Scientist: The target is single-stranded DNA-binding protein from Ruoffia: MNKAMYVGRIVRDVKRNKVGQNGRVVNNVIAINHYQKDANGERRADFIPFVAWNHLADLLHNYTAKGQQIAITGKMQSRKYTDSDNNDRYVIECLVEELTLLQSRDSDDSKQKQTDNNQVEQTQSADIQIDEESIRAVMN

The starting minibinder is: SEAEVAYLLSLVRRMSSAELAAFIDALADRFPGDEEIQRDLSFAEAFLLRAEDDPGNAARNRNETYDVFASIFRRILRLRQ

Co-folded model of the target and the binder:
Amino acid sequence: MNKAMYVGRIVRDVKRNKVGQNGRVVNNVIAINHYQKDANGERRADFIPFVAWNHLADLLHNYTAKGQQIAITGKMQSRKYTDSDNNDRYVIECLVEELTLLQSRDSDDSKQKQTDNNQVEQTQSADIQIDEESIRAVMN
Amino acid sequence: SEAEVAYLLSLVRRMSSAELAAFIDALADRFPGDEEIQRDLSFAEAFLLRAEDDPGNAARNRNETYDVFASIFRRILRLRQ
């Protein structure tokens, strides 16, 4: 049995990507605040990567945005990547099976299909200095 | 090549957390149709946020972030060929 349930906030801008002929996917992170403070008196959060496919990706794309609270259920699965020392590493992500929209007021599709239109404020996060050499080397 | 990956990682290691978060967003915008890159960027974001949220484990979580970037850079460099 492999079942996980989370209530938390979406961390990144919600982006839907095409995969293959008819597939759609959303990859994001859910932030879940701890109820209890740790030994240092700090209230921590857990950050769980999640993946949602097809209809669930569409729901996230159309009705959610960064910072909104959602509930998800799914199963945890391990994903492999090769680290900087060329060793295999595993991270665990939630494959979403069910999604519940907990903040529907501005993400409702009732009258207006509104994506997050805070691009004026969001472009200010792009004012952070990024090394131009790094961008050119990666994007070239 | 692994030399290019090591160079790119050296640039990332010099970024502040705020700069690195912005870099993650920039990469997400530049590779919108690549599921593997988008997934790995989500892993990098999760480790970066854990590093910020948990000072006692910040170095470990930053190192995990860099290790995920190694995978991302390897894929980007392969796509260039």

All structures and outcomes here are computed predictions, with no measurement of binding behind them.

The first round is p.Ala70Glu, in binder helix 4, where alanine rests against the target's Ser84. What happens?

Colleague: Predicted affinity falls, so the mutation is dropped. Glu70 hydrogen-bonds to that serine's backbone, but the binder's Asp67 and Arg74 lose hydrogen bonds nearby, which may outweigh the gain.

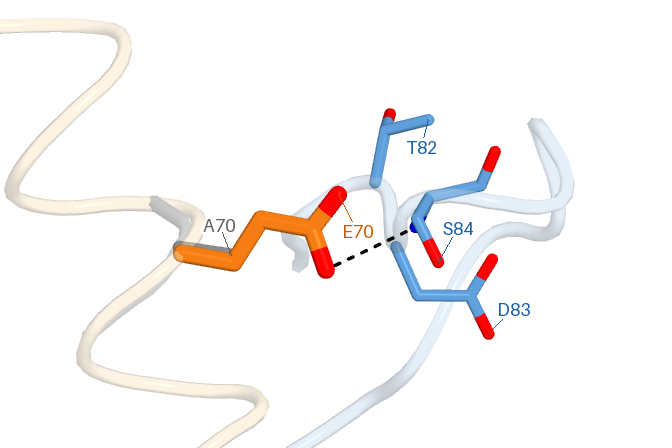
Here p.Ala70Glu appears near target Asp83 and Ser84, with the old side chain gray, the new one orange and target residues blue. In every panel, a dashed line is a polar contact in that particular model; a bond that most other predictions lack is treated as absent in the text.

Scientist: What about p.Glu19Tyr/p.Phe23Leu/p.Phe43Tyr/p.Leu49Phe? In helix 2, Glu19 touches target Ile128 and Gln129, and Phe23 touches Ile135. In helix 3, Phe43 meets target Pro49, Arg79, Val91 and Glu93, and Leu49 meets Val11 and Phe47.

Colleague: Predicted affinity falls sharply from the start. Tyr43 adds a hydrogen bond to target Glu93, while Tyr19 makes little contact. That hardly explains so large a drop.

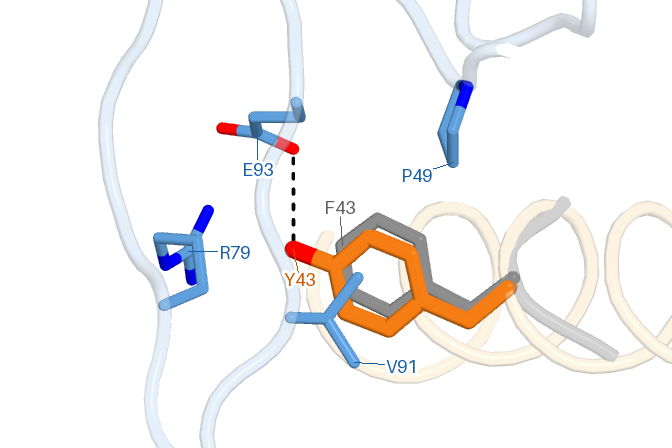
The p.Phe43Tyr site is shown among target Pro49, Arg79, Val91 and Glu93.

Scientist: Next is p.Gln38Glu/p.Leu49Met/p.Asp53Glu/p.Glu64Asp. The old residues contact the target at Asn17, Val11, Arg44 and Tyr81 respectively, the middle two also sharing Phe47.

Colleague: There is a steep fall in predicted affinity. No reliable binding arrangement emerges, so the cause stays unclear.

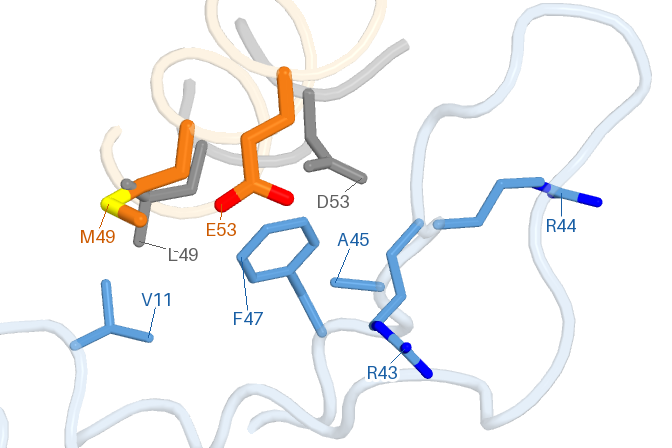
Mutations p.Asp53Glu/p.Leu49Met appear beside target Val11, Arg44 and Phe47.

Scientist: And p.Glu35Gln alone? This helix 3 glutamate lies against target Val19 and Val25.

Colleague: Predicted affinity rises, making this the best design so far. Gln35 packs against target Val25 and Trp53 and hydrogen-bonds to Asn27. A neutral amide probably costs less to bury beside nonpolar groups, and it can donate hydrogen bonds.

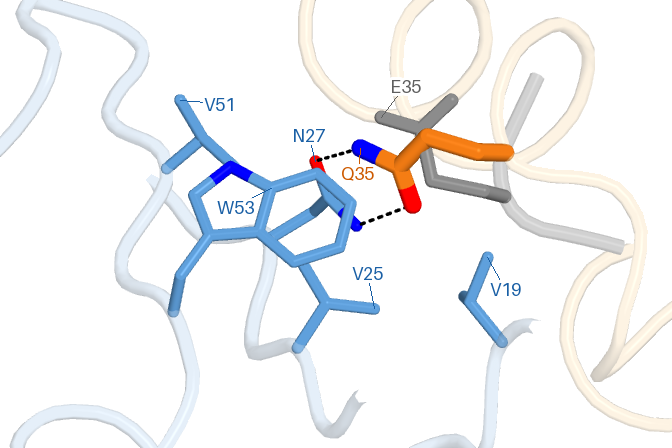
The p.Glu35Gln site is shown with target Val19, Val25, Asn27 and Trp53.

Scientist: On that design, take p.Ser42Leu/p.Leu49Trp/p.Asp67His/p.Arg74Gln. Ser42 grazes target Asn27, Leu49 covers Val11 and Phe47, and the other two hydrogen-bond along target Thr82 to Ser84.

Colleague: Predicted affinity falls a long way, and the binder cannot be placed reliably. Crowding in helix 3 or lost hydrogen bonds in helix 4 could be responsible.

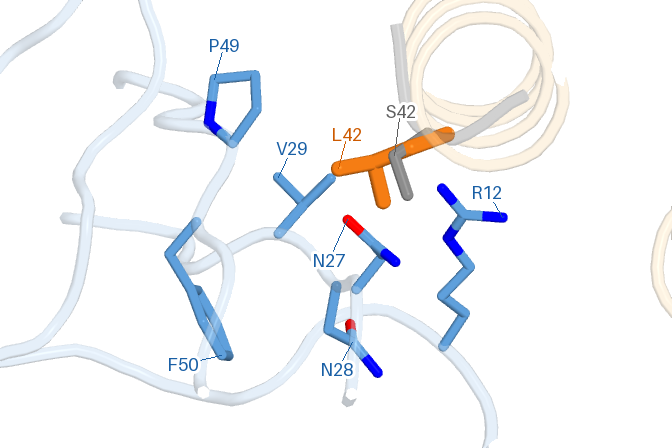
Target Arg12, Asn27 and Val29 are drawn around p.Ser42Leu.

Scientist: How does p.Glu19Gln/p.Ile24Val/p.Glu64Ala/p.Ala70Leu fare? In order, the originals touch target Ile128, graze Arg12, bond to Tyr81 and Arg89, and touch Ser84.

Colleague: Predicted affinity falls. Ala64 cannot keep the hydrogen bond or salt bridge. Leu70 reaches target Asp83, but binder Asp67 loses its bonds to Ser84. Either polar loss may matter.

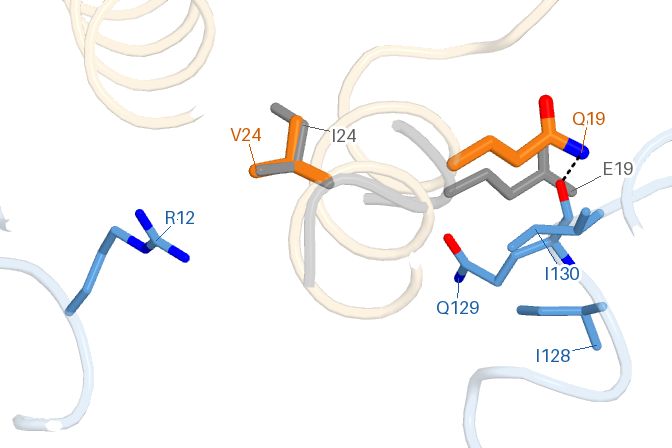
Mutations p.Glu19Gln/p.Ile24Val appear with target Arg12 and Ile128.

Scientist: Consider p.Asp25Glu/p.Arg39Tyr/p.Phe47Met/p.Leu49Met. Asp25 pairs with target Arg12, and Arg39 adjoins Arg79 and Glu93. Binder Phe47 touches target Val91, while Leu49 meets the target's Val11 and Phe47.

Colleague: The fall in predicted affinity is large. Glu25 keeps the salt bridge and Tyr39 removes a close pairing of positive charges, but Met47 has no stable partner and Met49 loses target Val11. Poorer packing along helix 3 may dominate.

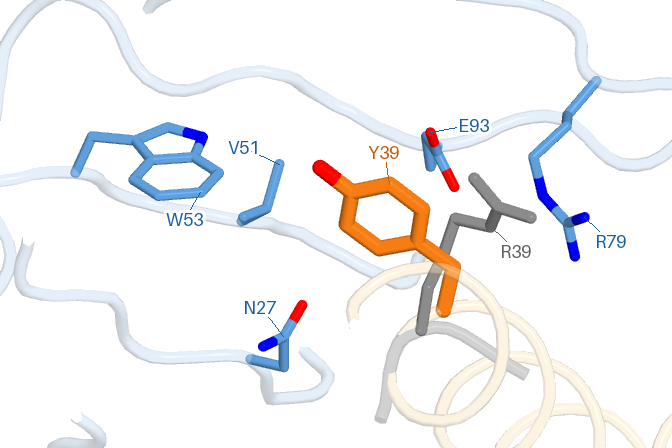
The p.Arg39Tyr site is shown near target Asn27, Val51, Arg79 and Glu93.

Scientist: Then comes p.Leu8Arg/p.Ala18Arg/p.Phe43Tyr/p.Glu45Leu. Leu8, in helix 1, touches target Ala137 and Val138, Ala18 touches Ile128, Phe43 sits by Arg79 and Glu93, and Glu45 pairs with Arg12.

Colleague: Predicted affinity rises, and all four mutations carry forward. Tyr43 keeps the ring's packing and hydrogen-bonds to target Arg79 and Glu93. Arg8 bonds to the target's Ala137 backbone, Arg18 still touches Ile128, and Leu45 lies against Arg12. The new bonds plausibly help, though Tyr43 also appeared in a losing combination and cannot take sole credit.

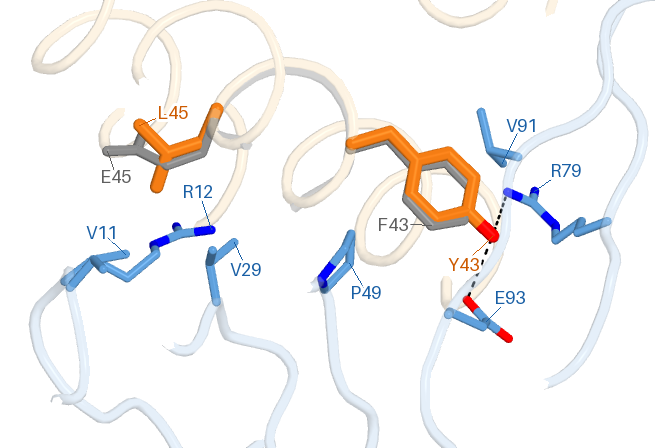
Mutations p.Phe43Tyr/p.Glu45Leu appear with target Arg12, Arg79 and Glu93.

Scientist: What of p.Gln38Thr, where the helix 3 glutamine now rests on target Asn27?

Colleague: Predicted affinity falls steeply. Threonine only brushes that residue, and binder Pro32 and Gln35 lose contacts too. It is probably too short, and its branching suits helices less well.

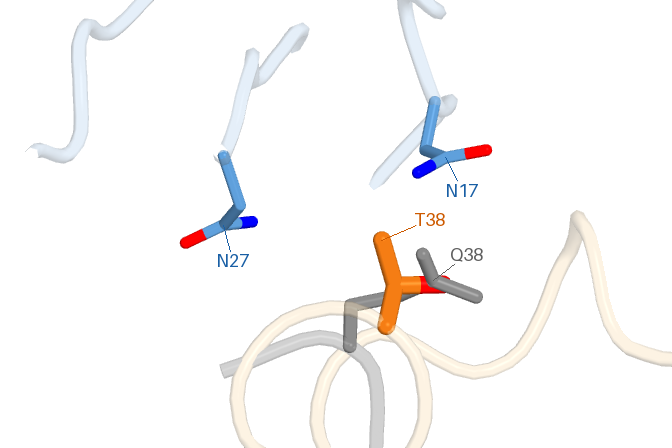
Target Asn17 and Asn27 are drawn beside p.Gln38Thr.

Scientist: And p.Arg18His/p.Ile24Val/p.Pro32Ala/p.Leu45Arg? Arg18 touches target Ile128, Ile24 and Leu45 lie by Arg12, and the loop backbone at Pro32 bonds to target Asn17.

Colleague: Predicted affinity falls far below the best design so far. No dependable complex is predicted, so repulsion between Arg45 and target Arg12 is only a guess.

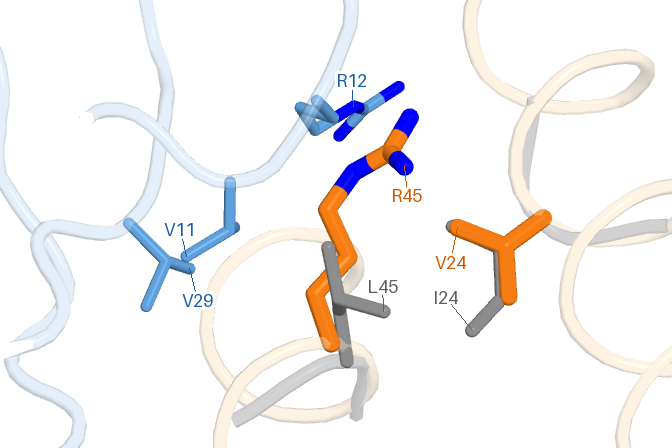
Mutations p.Leu45Arg/p.Ile24Val are overlaid on the earlier design's pose, near target Val11, Arg12 and Val29.

Scientist: Take p.Ile24Trp by itself, in helix 2, where isoleucine scarcely reaches target Arg12.

Colleague: Predicted affinity falls. Tryptophan does pack against that arginine, but hydrogen bonds to target Asn17 and Arg79 disappear. Its bulk may shift the binder's seating.

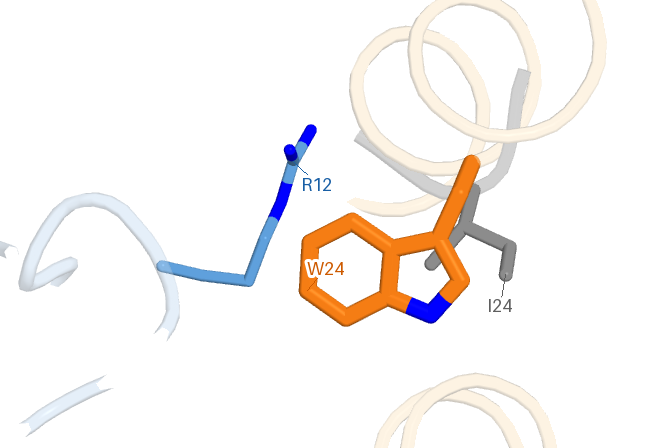
The p.Ile24Trp site is shown beside target Arg12.

Scientist: Next is p.Pro32Gly/p.Arg50Ala/p.Ile76Val/p.Arg80Asn. Pro32 bonds to target Asn17 and Arg50 to the target's Phe47 backbone. Ile76 skims Val138, and Arg80 holds the target's terminal Met139 and Asn140.

Colleague: This round brings a fall in predicted affinity. All four replacements make faint contact at most, and glycine may loosen the loop, but their effects cannot be separated.

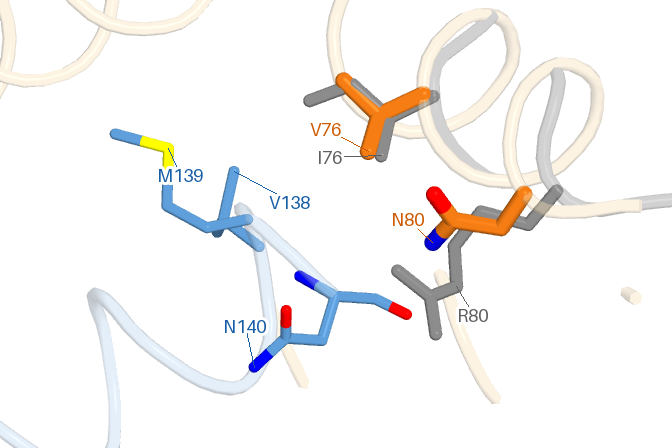
Mutations p.Arg80Asn/p.Ile76Val appear near target Val138, Met139 and Asn140.

Scientist: What about p.Arg80Asp alone, replacing that same helix 4 contact with target Met139 and Asn140?

Colleague: Predicted affinity is essentially unchanged, and Arg80 stays. Aspartate makes no lasting contact, suggesting that the arginine's bonds contribute little and that the previous fall arose elsewhere.

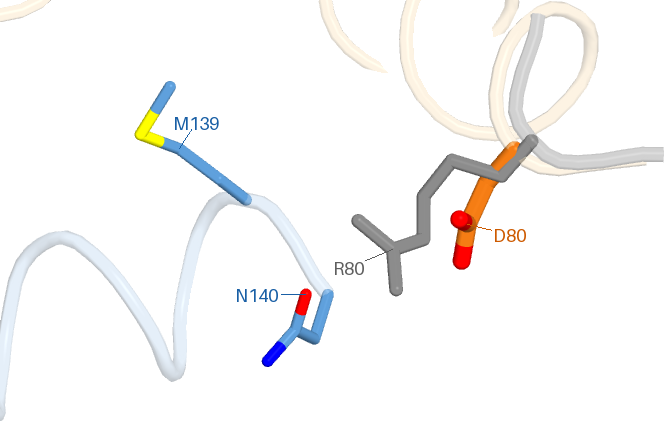
Target Met139 and Asn140 are drawn with p.Arg80Asp.

Scientist: How about p.Ala26Gln/p.Arg50Trp/p.Glu64Gln/p.Ala70Leu? In order, the originals graze target Ile135, bond to Phe47, pair with Arg89 and touch Ser84.

Colleague: Predicted affinity falls heavily. Trp50 adds packing against target Asp46, but Gln64 loses the salt bridge. Neutralizing position 64 alongside Leu70 has now accompanied two falls, so either could be responsible.

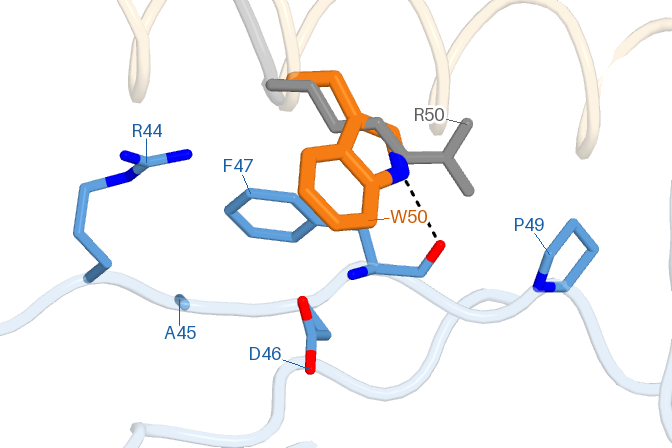
The p.Arg50Trp site is shown by target Asp46 and Phe47.

Scientist: And p.Ala28Ser/p.Phe31Tyr/p.Leu49Ala/p.Arg50Ala? Ala28, in helix 2, just reaches target Arg12, and loop residue Phe31 touches Met139. Leu49 and Arg50 share target Phe47, with Leu49 also on Val11.

Colleague: Predicted affinity rises, and these mutations are kept. Ser28 hydrogen-bonds to target Arg12, Tyr31 retains Met139, and both alanines still touch Phe47. Binder Asp25 also gains a salt bridge to target Lys15. Smaller side chains may let the helices settle better, though no mutation is tested alone.

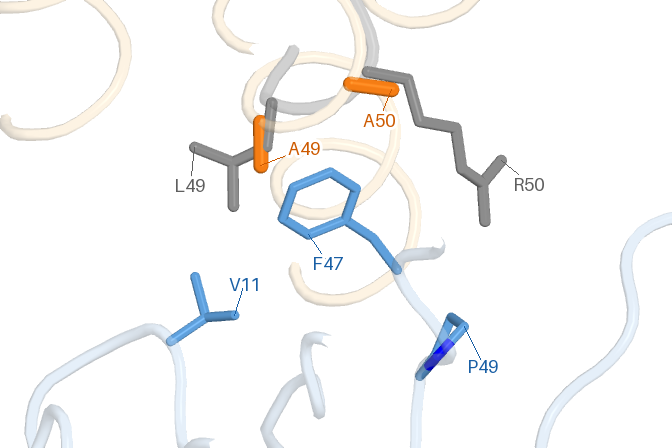
Mutations p.Leu49Ala/p.Arg50Ala appear with target Val11, Phe47 and Pro49.

Scientist: From there, consider p.Phe23Leu/p.Tyr43Phe/p.Asp54Glu/p.Ser71Phe. Phe23 touches target Ile135 and Val138, Tyr43 bonds to Arg79 and Glu93, loop residue Asp54 pairs with target Arg44, and Ser71 meets Tyr81.

Colleague: A sharp fall in predicted affinity follows. Phe43 and Glu54 still pack but lose those polar bonds, Leu23 leaves target Ile135, and Phe71 stays on Tyr81. This fits a useful tyrosine hydroxyl without proving it.

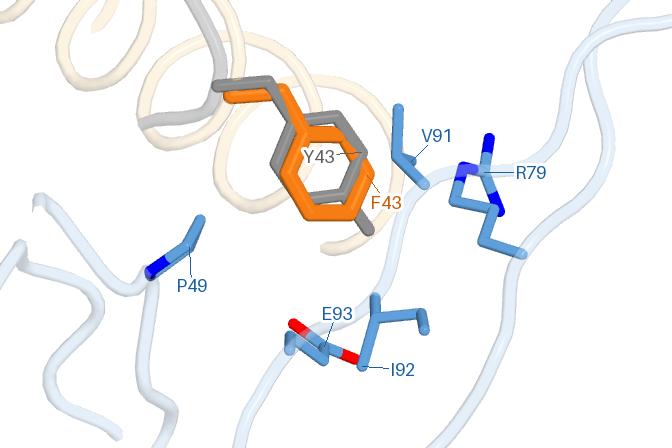
Target Pro49, Arg79, Val91 and Glu93 are drawn around p.Tyr43Phe.

Scientist: What happens with p.Ser28Asp/p.Leu45Met/p.Asp67Gly/p.Arg80Asn? Ser28 bonds to target Arg12, Leu45 covers Val11, Arg12 and Val29, Asp67 bonds to Ser84 and Arg89, and Arg80 holds the target's terminus.

Colleague: Predicted affinity falls. Asp28 pairs with target Arg12 and Lys15, but binder Asp25 loses that lysine. Met45 leaves target Val29, and Gly67 gives up the aspartate's bonds. Those losses, perhaps with a less stable helix 4, probably outweigh the new pairs.

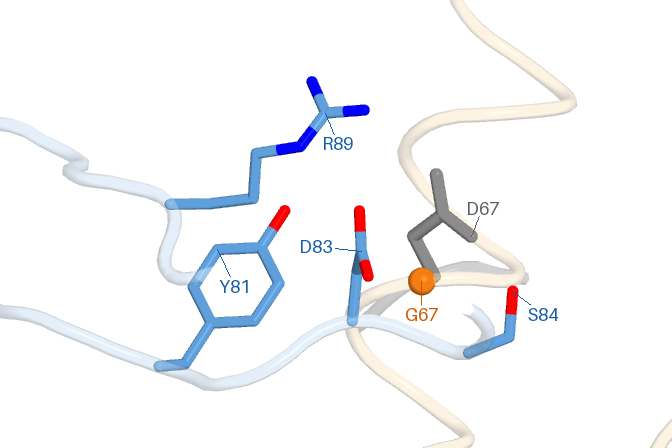
The p.Asp67Gly site is shown near target Asp83, Ser84 and Arg89.

Scientist: Which design is best overall?

Colleague: The one carrying p.Leu8Arg/p.Ala18Arg/p.Ala28Ser/p.Phe31Tyr/p.Glu35Gln/p.Phe43Tyr/p.Glu45Leu/p.Leu49Ala/p.Arg50Ala. Its complex is confidently modelled, with predicted affinity far above the start. Its sequence is: SEAEVAYRLSLVRRMSSRELAAFIDALSDRYPGDQEIQRDLSYALAFLAAAEDDPGNAARNRNETYDVFASIFRRILRLRQ

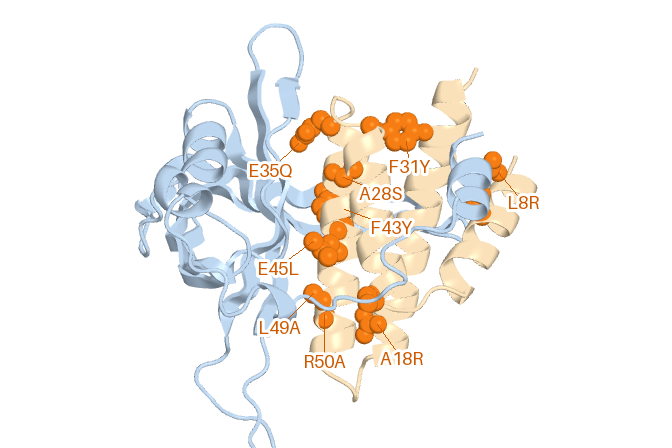
The final complex has the target in pale blue and the binder in pale orange, with side chains that differ from the start as orange spheres.

Scientist: So what does this target want from a binder?

Colleague: Along binder helix 3, the predictions favor glutamine at 35 and 38, beside target Asn27, both supported by single mutations. Combined mutations suggest tyrosine at 43 for target Arg79 and Glu93, leucine at 45 for Val11 and Val29, and alanines at 49 and 50 against target Phe47.

On either side, they favor acidic or polar partners for the target's positive charges: Asp25 and Ser28 near Arg12 and Lys15, Asp54 at Arg44, and Glu64 and Asp67 at Arg89. Binder Phe23, Leu27 and Tyr31 supply nonpolar packing against the target's terminal helix.

They disfavor threonine at 38, tryptophan at 24, larger residues at 70, and changes that disturb the bonds between binder Asp67 and target Ser84. An added contact often comes with losses elsewhere, so each mutation needs judging across the whole interface.